# Reshaping an antibody interface against a phytase-like domain

The target is a phytase-like domain-containing protein from Hymenobacter, and the sequence used here may be a single domain of it.

Target sequence: MNGIEFHPDGYLLVAKTDDGSLFKVPLNAPATFTKIATSQNLVGIDGLSLQDVSTLYAVTNSQSKVYRLATTNAFADVAVTGTFETLPQFPTTLARRNDSETYVLYSNLDKLQAQTTPPVSAYTIIKLKFK

The binder is an antibody Fv with a heavy chain (HC) and a light chain (LC), each numbered sequentially.

Starting design: VH: QVQLQQPGAELVKPGASVKLSCKASGYTPLVVNDHWVKQRPGRGLEWIGRIFQLKGFKKYNEKFKSKATLTVDKPSSTAYMQLSSLTSEDSAVYYCARNEFPFGGSSFYWGQGTTLTVSS VL: QAVVTQESALTTSPGETVTLTCRSSTGAVAEAFYANWVQEKPDHLFTGLIGGTSNRTPGVPARFSGSLIGDKAALTITGAQTEDEAIYFCALWVDFMDVFGGGTKLTVL

Structure prediction before any mutation:
């Protein structure tokens, strides 16, 4: 499990990178967790950033994408409402600056495995704009 | 156990603005919701809105969206509600209430309210 | 807007078990309604009792319990005390807002 986000309605949103699963984990009853339904393949899912009670940004590192996911039923399911392409970059995480501005970090993790030190130029921060 | 401290009373003139405070004592986690509630005689309790401290998400009852502004000052553990363009209809007792999430649970704590009087 | 309905008044006696209910106009109350219960005593003395349907707030006496019963949220007082005479409000999270019931005045004779 790599991405975790708190929801104001008292649950966690949790990502499982290798199979692209998302889970809803109630804080008052964690053992009753449920898998969030989606038709979108989210394999490589990593960083999560909740934007409001119904909108979740999800980095998919191996897909070189950030998805905007929306729910109408308290994360029983999500649908894709937007994408941001990061090709050829390997995105890993998100940072929210304010209500309208979110940035994706390109860690270049695939390139860093061949180097002994990650220089500052090995990291790129790009403002998200969804299509 | 958290205690929420609110001023007992505020007296203000019509047309003014007021900023009501709700100070939490002790350790204050960030995964909390701070709610605001209006009580008038014969009108029951009306939910105004909430602010999720961790992310700053605000949700308002549409009835109050143009009247109330919710903020939080995390270093002082103080939530605020600003009420604008005050009229006599805004005279009420205003409560803050905190929803916390202890391990495996959910808790609600209430302040004892601020009586707001809007009078010329 | 959703309407949350409570009994207007109930009477019980010390030592008896009493159950207060909370119904939503939108349908059966479920865990995702995050039912919460608050007690109001004279002079606007508000005490949160139950959050998240059944979670007793720390410091609240064990005689207070929350549950779902049928299509409603419920607050049960097992072994009512004279000091439990109060108004009890429930709130349900419906349509992205908290909606309060009208309150139940509990009399303990």
């Amino acid at each position: 499990m790599n991405g975790i986000e708190f929801h104001p309605d008292g649950y966690l949103l949790v990502a499982k990178t290798d199979d692209g699963s998302l889970f809803k984990v109630p804080l008052n009853a964690p053992a009753t967790f449920t898998k969030i339904a989606t038709s979108q393949n989210l394999v490589g899912i990593d960083g999560l950033s909740l934007q409001d009670v119904s909108t979740l940004y999800a980095v998919t590192n191996s897909q070189s994408k950030v998805y905007r996911l929306a729910t109408t039923n308290a994360f029983a399911d999500v649908a894709v409402t937007g994408t941001f392409e990061t090709l050829p970059q390997f995105p890993t995480t998100l940072a929210r600056r304010n209500d309208s501005e979110t940035y994706v970090l390109y860690s270049n993790l695939d390139k860093l495995q061949a180097q002994t030190t990650p220089p500052v130029s090995a990291y790129t921060i790009i403002k998200l704009k969804f299509k | 156990q958290v205690q929420l401290q609110q001023p007992g009373a505020e007296l203000v003139k019509p047309g003014a603005s007021v900023k009501l405070s709700c100070k939490a004592s002790g350790y204050t986690p960030l995964v909390v919701n701070d709610h605001w509630v209006k009580q008038r005689p014969g009108r029951g309790l009306e939910w105004i809105g909430r602010i999720f401290q961790l992310k700053g998400f605000k949700k308002y009852n549409e009835k109050f969206k143009s009247k109330a502004t919710l903020t939080v000052d995390k270093p002082s553990s103080t939530a605020y509600m600003q009420l604008s363009s005050l009229t006599s209809e805004d005279s009420a007792v205003y409560y803050c209430a905190r929803n916390e999430f202890p391990f495996g649970g959910s808790s609600f704590y209430w302040g004892q309210g601020t009586t707001l009087t809007v009078s010329s | 807007q959703a309407v949350v309905t409570q009994e207007s008044a109930l009477t019980t006696s010390p030592g008896e078990t009493v159950t207060l209910t909370c119904r939503s106009s939108t349908g059966a109350v479920a865990e995702a309604f995050y039912a919460n219960w608050v007690q109001e005593k004279p002079d606007h003395l508000f005490t949160g009792l139950i959050g998240g349907t059944s979670n007793r707030t720390p410091g609240v006496p064990a005689r207070f319990s929350g549950s779902l019963i049928g299509d409603k949220a419920a607050l049960t007082i097992t072994g009512a005390q004279t000091e439990d005479e109060a108004i009890y409000f429930c709130a349900l999270w419906v349509d992205f807002m908290d909606v309060f019931g009208g309150g139940t005045k509990l009399t303990v004779l």

The site spans strands and loops in three stretches of the target, Glu5 to Leu12, Pro26 to Ala29 and Ser49 to Val53, along with Arg96. Binder residues carry HC or LC; all others belong to the target. Every structure and binding outcome here is a computational prediction, not a measurement. Each round builds on the current lead and is compared with it.

## Around Pro8 and Asp9

Round 1 combines HC p.Arg50Ile with LC p.Asn55Tyr and underperforms the starting design in silico. HC Arg50, in CDR2, forms a salt bridge with Asp9, whereas LC Asn55 only grazes Asn28. The variant cannot be placed reliably on the target. Losing a long, charged side chain beside Asp9 is a plausible cause, but the substitutions are not tested separately.

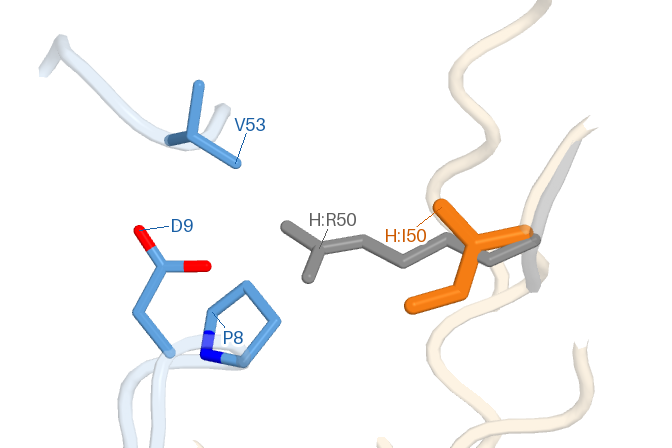
HC p.Arg50Ile overlaid on the earlier pose near Pro8, Asp9 and Val53, with the old side chain gray, the new one orange and target residues blue. The close-ups each come from a single predicted structure, whose polar contacts are dashed; the text goes by what most predictions agree on, which may be fewer bonds.

In round 2, LC p.Trp93Leu is predicted to boost binding and becomes the current lead. The CDR3 tryptophan hardly reaches Asp9, while leucine packs against it, suggesting that a smaller side chain fits this spot better. HC Phe103 also gains contact with Pro30, although LC Tyr34 lets go of Asp9.

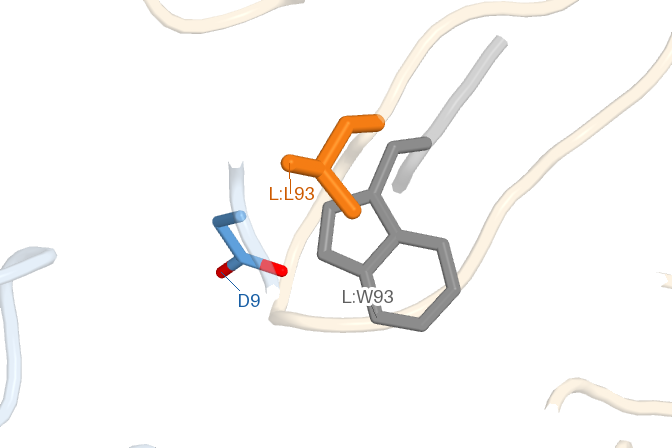
LC p.Trp93Leu beside Asp9.

Round 3 tries HC p.Phe52Tyr, and the modelled interface deteriorates sharply. This CDR2 phenylalanine rests on Phe6, His7 and Pro8, but the tyrosine variant has no dependable pose. The added hydroxyl may be hard to accommodate in these particular surroundings.

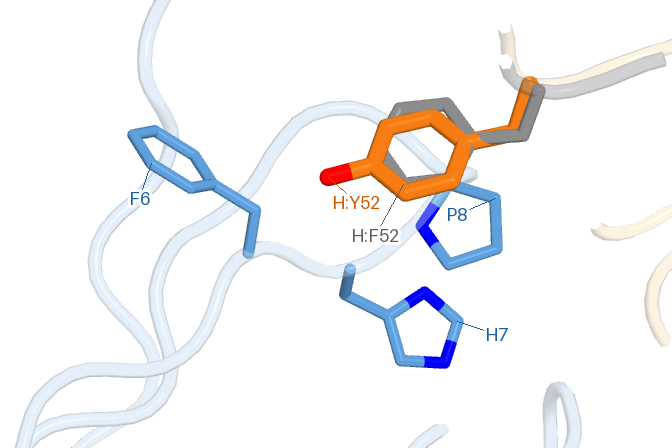
HC p.Phe52Tyr with Phe6, His7 and Pro8.

## The CDR3 loops

With HC p.Gly104Val, the round 4 design is expected to be a weaker binder. The glycine makes a backbone-to-backbone hydrogen bond with Leu27, and the variant yields no trustworthy complex. Valine branches close to the backbone and may disfavor the loop shape behind that bond.

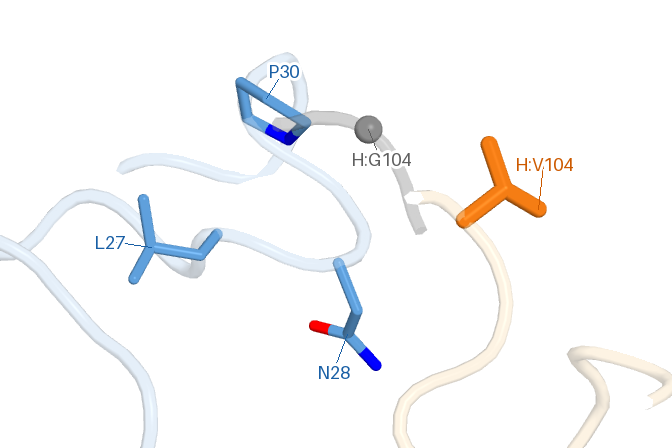
HC p.Gly104Val overlaid on the earlier pose near Leu27, Asn28 and Pro30.

Round 5, LC p.Leu93Ile, leaves the prediction essentially unchanged. Both isomers pack against Asp9, so the exact branching seems unimportant here. The current lead keeps leucine.

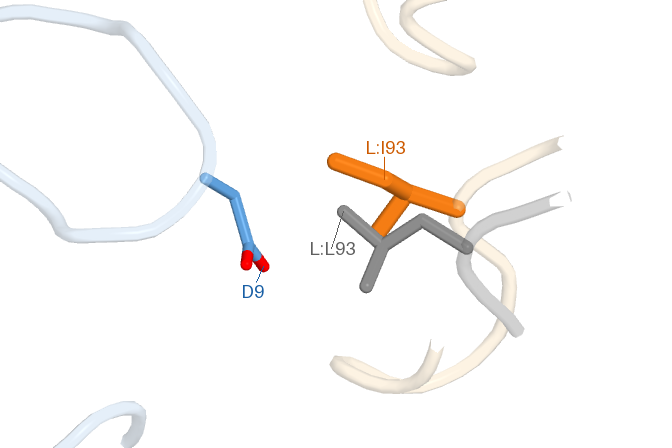
LC p.Leu93Ile beside Asp9.

Round 6 joins HC p.Gly104Tyr to LC p.Ala32Ser/p.Phe96Ser/p.Asp98Tyr and comes out ahead in the prediction, so all four are carried forward. LC position 96 trades packing on Val53 and Ala74 for a hydrogen bond to Asp9, a natural partner for a serine hydroxyl. The other three new residues make no stable target contact.

Elsewhere, LC Glu31 gains a backbone hydrogen bond to Asn28, and HC Lys55 one to Arg96. HC Arg50 gives up its salt bridge and packs on Pro8, while contacts with His7 and Pro30 are lost. No single substitution can take the credit, but neither that salt bridge nor glycine at HC 104 appears indispensable.

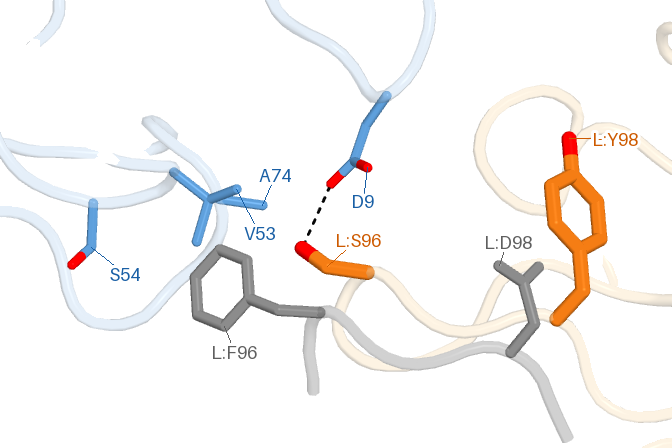
LC p.Phe96Ser/p.Asp98Tyr with Asp9, Val53, Ser54 and Ala74.

## From Phe6 across to Asn28

Round 7, HC p.Phe52Glu/p.Leu54Pro with LC p.Tyr34Phe/p.Asn55Leu, falls far behind in the prediction. HC Glu52 keeps contact with Pro8, but both HC positions lose Phe6. LC Phe34, in CDR1, still packs against the target, yet lacks the hydroxyl for tyrosine's hydrogen bonds to Asn28 and the backbone of Gly10 and Leu27. These losses probably outweigh the gains: LC Leu55 against Asn28, HC Phe101 against Phe6 and a restored salt bridge from HC Arg50 to Asp9.

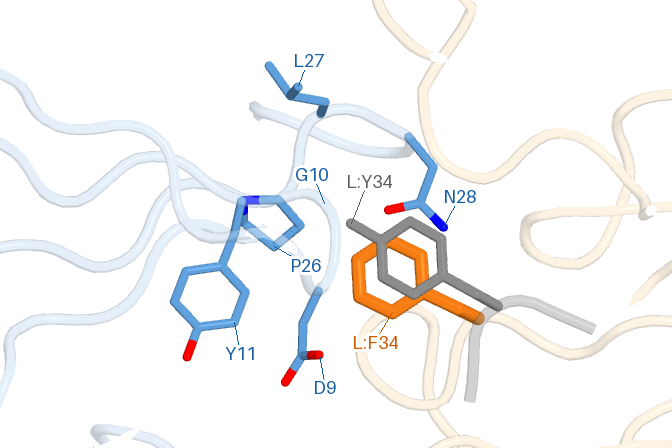
LC p.Tyr34Phe among Asp9, Gly10, Tyr11, Pro26, Leu27 and Asn28.

In round 8, HC p.Arg50Val/p.Phe101Thr plus LC p.Gly52Thr/p.Asn55His is predicted to diminish binding greatly. In the current lead, HC Arg50 lies against Pro8, HC Phe101 covers Pro8, Gly10 and Leu27, and the LC Gly52 backbone hydrogen-bonds to Asn28, which LC Asn55 just brushes. No convincing pose emerges for the variant. Shrinking two large contact residues could be responsible, as could crowding at the glycine.

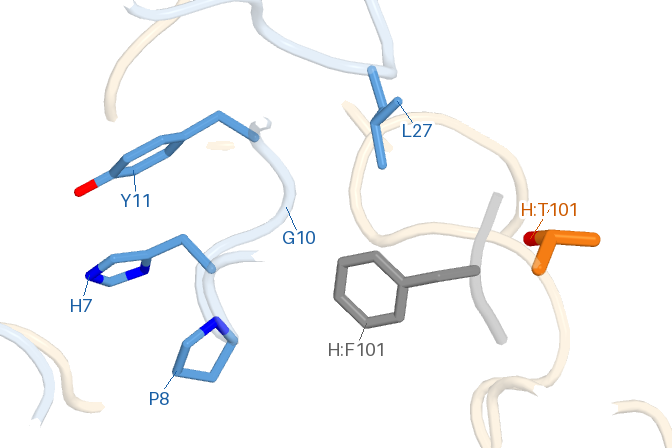
HC p.Phe101Thr overlaid on the earlier pose near His7, Pro8, Gly10, Tyr11 and Leu27.

Round 9 brings HC p.Phe101Tyr together with LC p.Thr53His/p.Asn55Leu/p.Leu93Asn and underperforms in silico. HC Tyr101 keeps Gly10 and Leu27 but shifts from Pro8 to Asp9, and LC Asn93 hydrogen-bonds to Asp9 where leucine packed. LC positions 53 and 55 contribute little before or after. Despite new HC packing on Phe6 and His7, LC Glu31 loses both hydrogen bonds to Asn28 and LC Tyr34 loses its bond to Gly10. That thinner polar network may explain the decline.

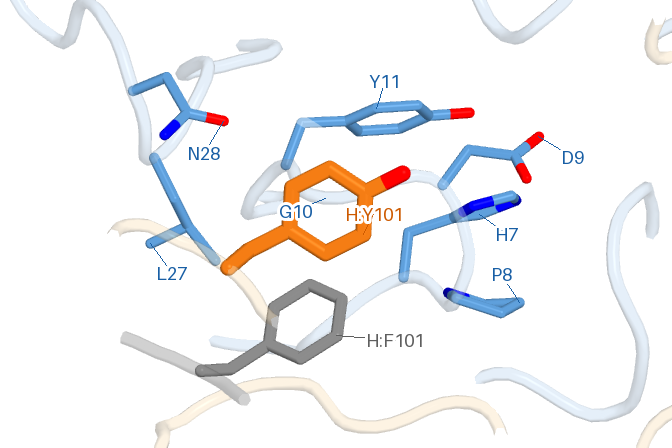
HC p.Phe101Tyr near Pro8, Asp9, Gly10 and Leu27.

The modelled interface improves in round 10 with HC p.Val31Trp/p.Phe52Tyr, and the pair joins the current lead. In CDR1, valine contacts only Phe6, whereas tryptophan's broad ring spans Phe6, Leu12 and Leu27, a good match for this hydrophobic patch. HC Tyr52 preserves the packing on Phe6 and Pro8, and HC Phe101 gains Phe6 as HC Leu54 loses it.

The same tyrosine fared badly in round 3, so its effect seems to depend on context. Either the tryptophan or the round 6 substitutions could make the difference.

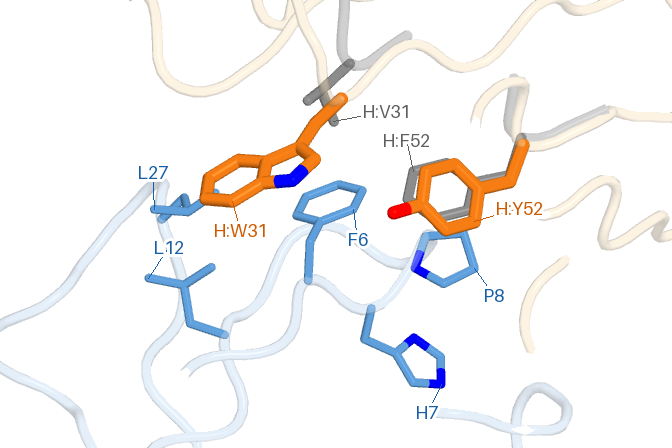
HC p.Val31Trp/p.Phe52Tyr with Phe6, His7, Pro8, Leu12 and Leu27.

## The CDR3 loops and their neighbors

LC p.Met97Val makes no appreciable difference to predicted binding in round 11 and is not retained. Neither side chain holds a contact with the target. HC Tyr104 picks up Pro30 and HC Gly105 forms a backbone hydrogen bond with Leu27, showing that extra contacts need not improve a prediction.

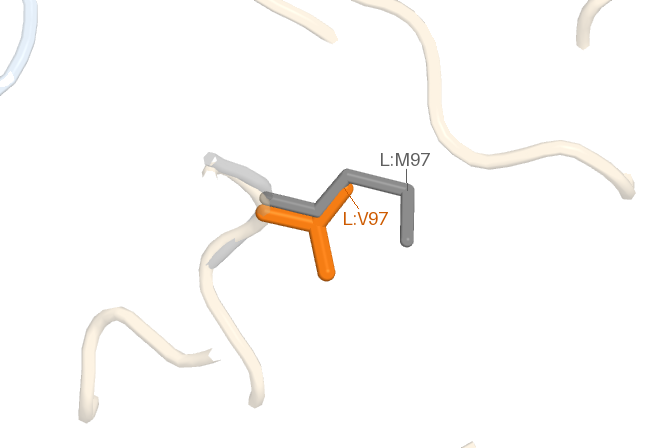
LC p.Met97Val, with no target residue close enough to draw.

Round 12, HC p.Tyr52Arg/p.Phe101Tyr/p.Pro102Val with LC p.Glu31Val, is expected to give a much weaker binder. The three original HC residues together cover Phe6, Pro8, Gly10 and Leu27, while LC Glu31 hydrogen-bonds to Asn28 and rests on Ala29. The variant's pose is too uncertain to interpret. Placing a charge against nonpolar rings and removing a polar partner of Asn28 are both possible liabilities.

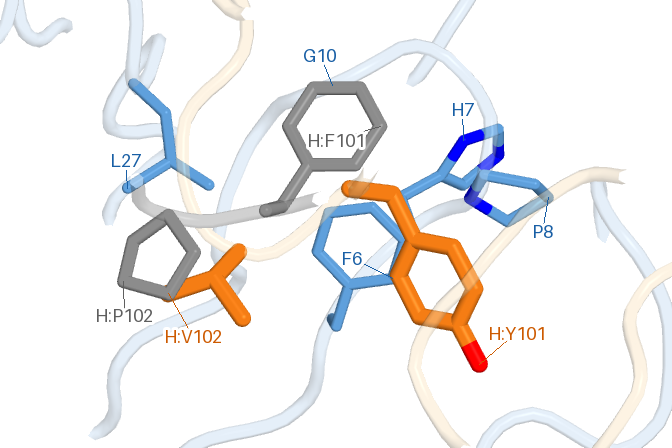
HC p.Phe101Tyr/p.Pro102Val overlaid on the earlier pose near Phe6, Pro8, Gly10 and Leu27.

In round 13, HC p.Tyr52Ala/p.Phe101Met plus LC p.Thr53Leu/p.Leu93Tyr underperforms by a wide margin in silico. Again there is no reliable pose. Two aromatic rings that pack on Phe6 are gone, and a bulky one replaces the leucine against Asp9. Either change could hurt, while LC Thr53 has only a glancing contact with Asn28 to lose.

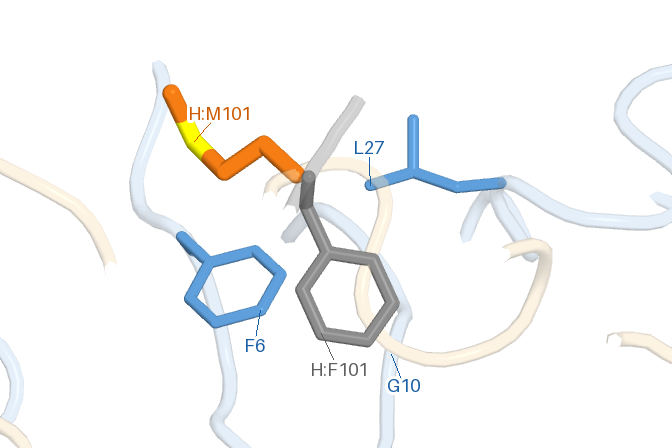
HC p.Phe101Met overlaid on the earlier pose near Phe6, Gly10 and Leu27.

HC p.Pro102Asp outperforms the current lead in silico in round 14 and is carried forward. Proline packs against Leu27, whereas aspartate scarcely meets it, so the contacts do not explain the gain. Releasing proline's backbone constraint might help the loop settle.

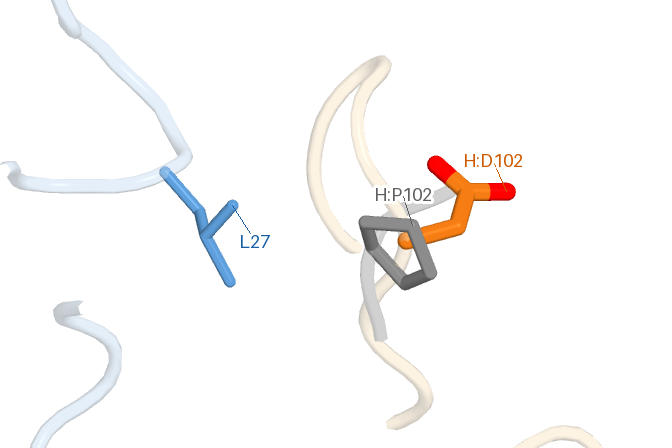
HC p.Pro102Asp beside Leu27.

## LC CDR2 and HC CDR1

Round 15 introduces LC p.Gly52Arg, and the modelled interface deteriorates severely. Glycine bonds to Asn28 through its backbone, while arginine hydrogen-bonds to both Asn28 and the Leu27 backbone. However, LC Glu31 loses its two bonds to Asn28 and its packing on Ala29. The larger side chain seems to disturb a more valuable arrangement, consistent with the poor result for the threonine-containing variant in round 8.

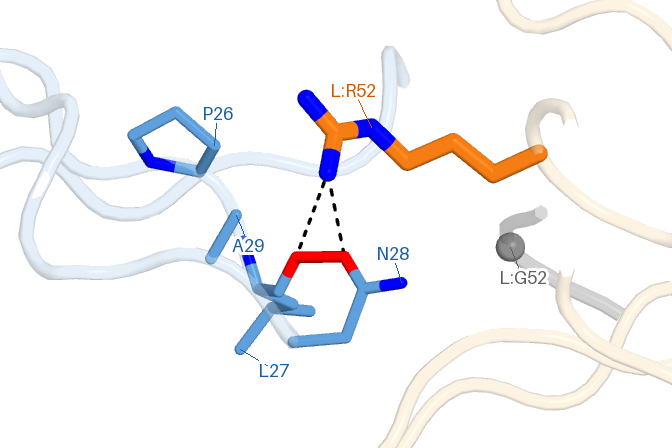
LC p.Gly52Arg with Pro26, Leu27, Asn28 and Ala29.

With HC p.Pro29Gly/p.Asp34Met, round 16 comes out level in the prediction, and the current lead stands. Neither position engages the target steadily before or after, and new packing of HC Asn33 on Pro8 brings no clear benefit.

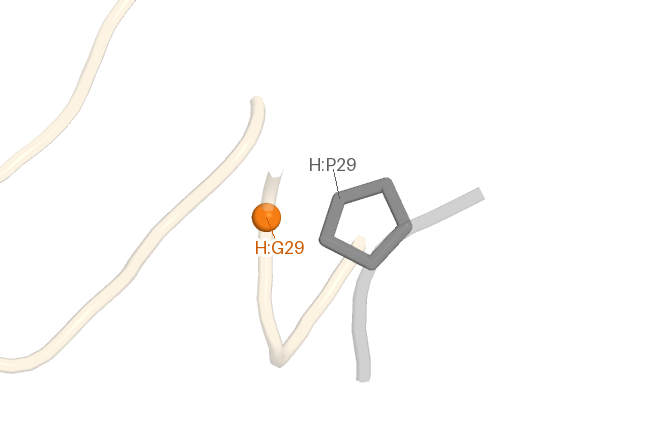
HC p.Pro29Gly, with no target residue near enough to draw.

## The interface as a whole

The best design is the one from round 14, carrying HC p.Val31Trp/p.Phe52Tyr/p.Pro102Asp/p.Gly104Tyr and LC p.Ala32Ser/p.Trp93Leu/p.Phe96Ser/p.Asp98Tyr. It has a confidently modelled interface and is expected to be a much stronger binder than the starting design.

Final design: VH: QVQLQQPGAELVKPGASVKLSCKASGYTPLWVNDHWVKQRPGRGLEWIGRIYQLKGFKKYNEKFKSKATLTVDKPSSTAYMQLSSLTSEDSAVYYCARNEFDFYGSSFYWGQGTTLTVSS VL: QAVVTQESALTTSPGETVTLTCRSSTGAVAESFYANWVQEKPDHLFTGLIGGTSNRTPGVPARFSGSLIGDKAALTITGAQTEDEAIYFCALLVDSMYVFGGGTKLTVL

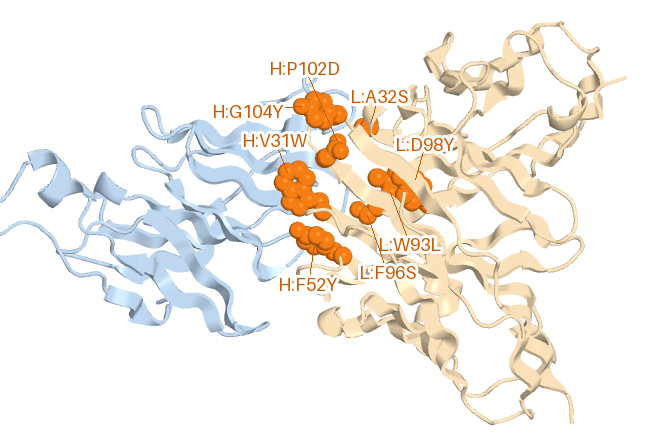
The final complex, with the target pale blue, the binder pale orange and side chains that differ from the start as orange spheres.

The predictions favor aromatic cover over Phe6, Pro8, Leu12 and Leu27, supplied by HC Trp31, Tyr52, Phe101 and Phe103. HC Arg50 and Phe57 add packing on Pro8, the latter extending across Leu50 to Val53. HC Asn33 hydrogen-bonds to the Pro8 backbone and HC Lys55 pairs with Glu5, though neither is varied here.

On the polar side, the models favor leucine or isoleucine at LC 93 against Asp9, with LC Ser96 as a hydrogen-bond partner. Asn28 is best served by LC Glu31, the hydroxyl of LC Tyr34 and an unencumbered glycine at LC 52.

The predictions argue against charged or small residues at HC 52, short hydrophobic ones at HC 50 and replacing HC Phe101, although that evidence comes from combined substitutions. They also disfavor bulky rings at LC 93 and new contacts that come at the cost of the hydrogen bonds around Asn28.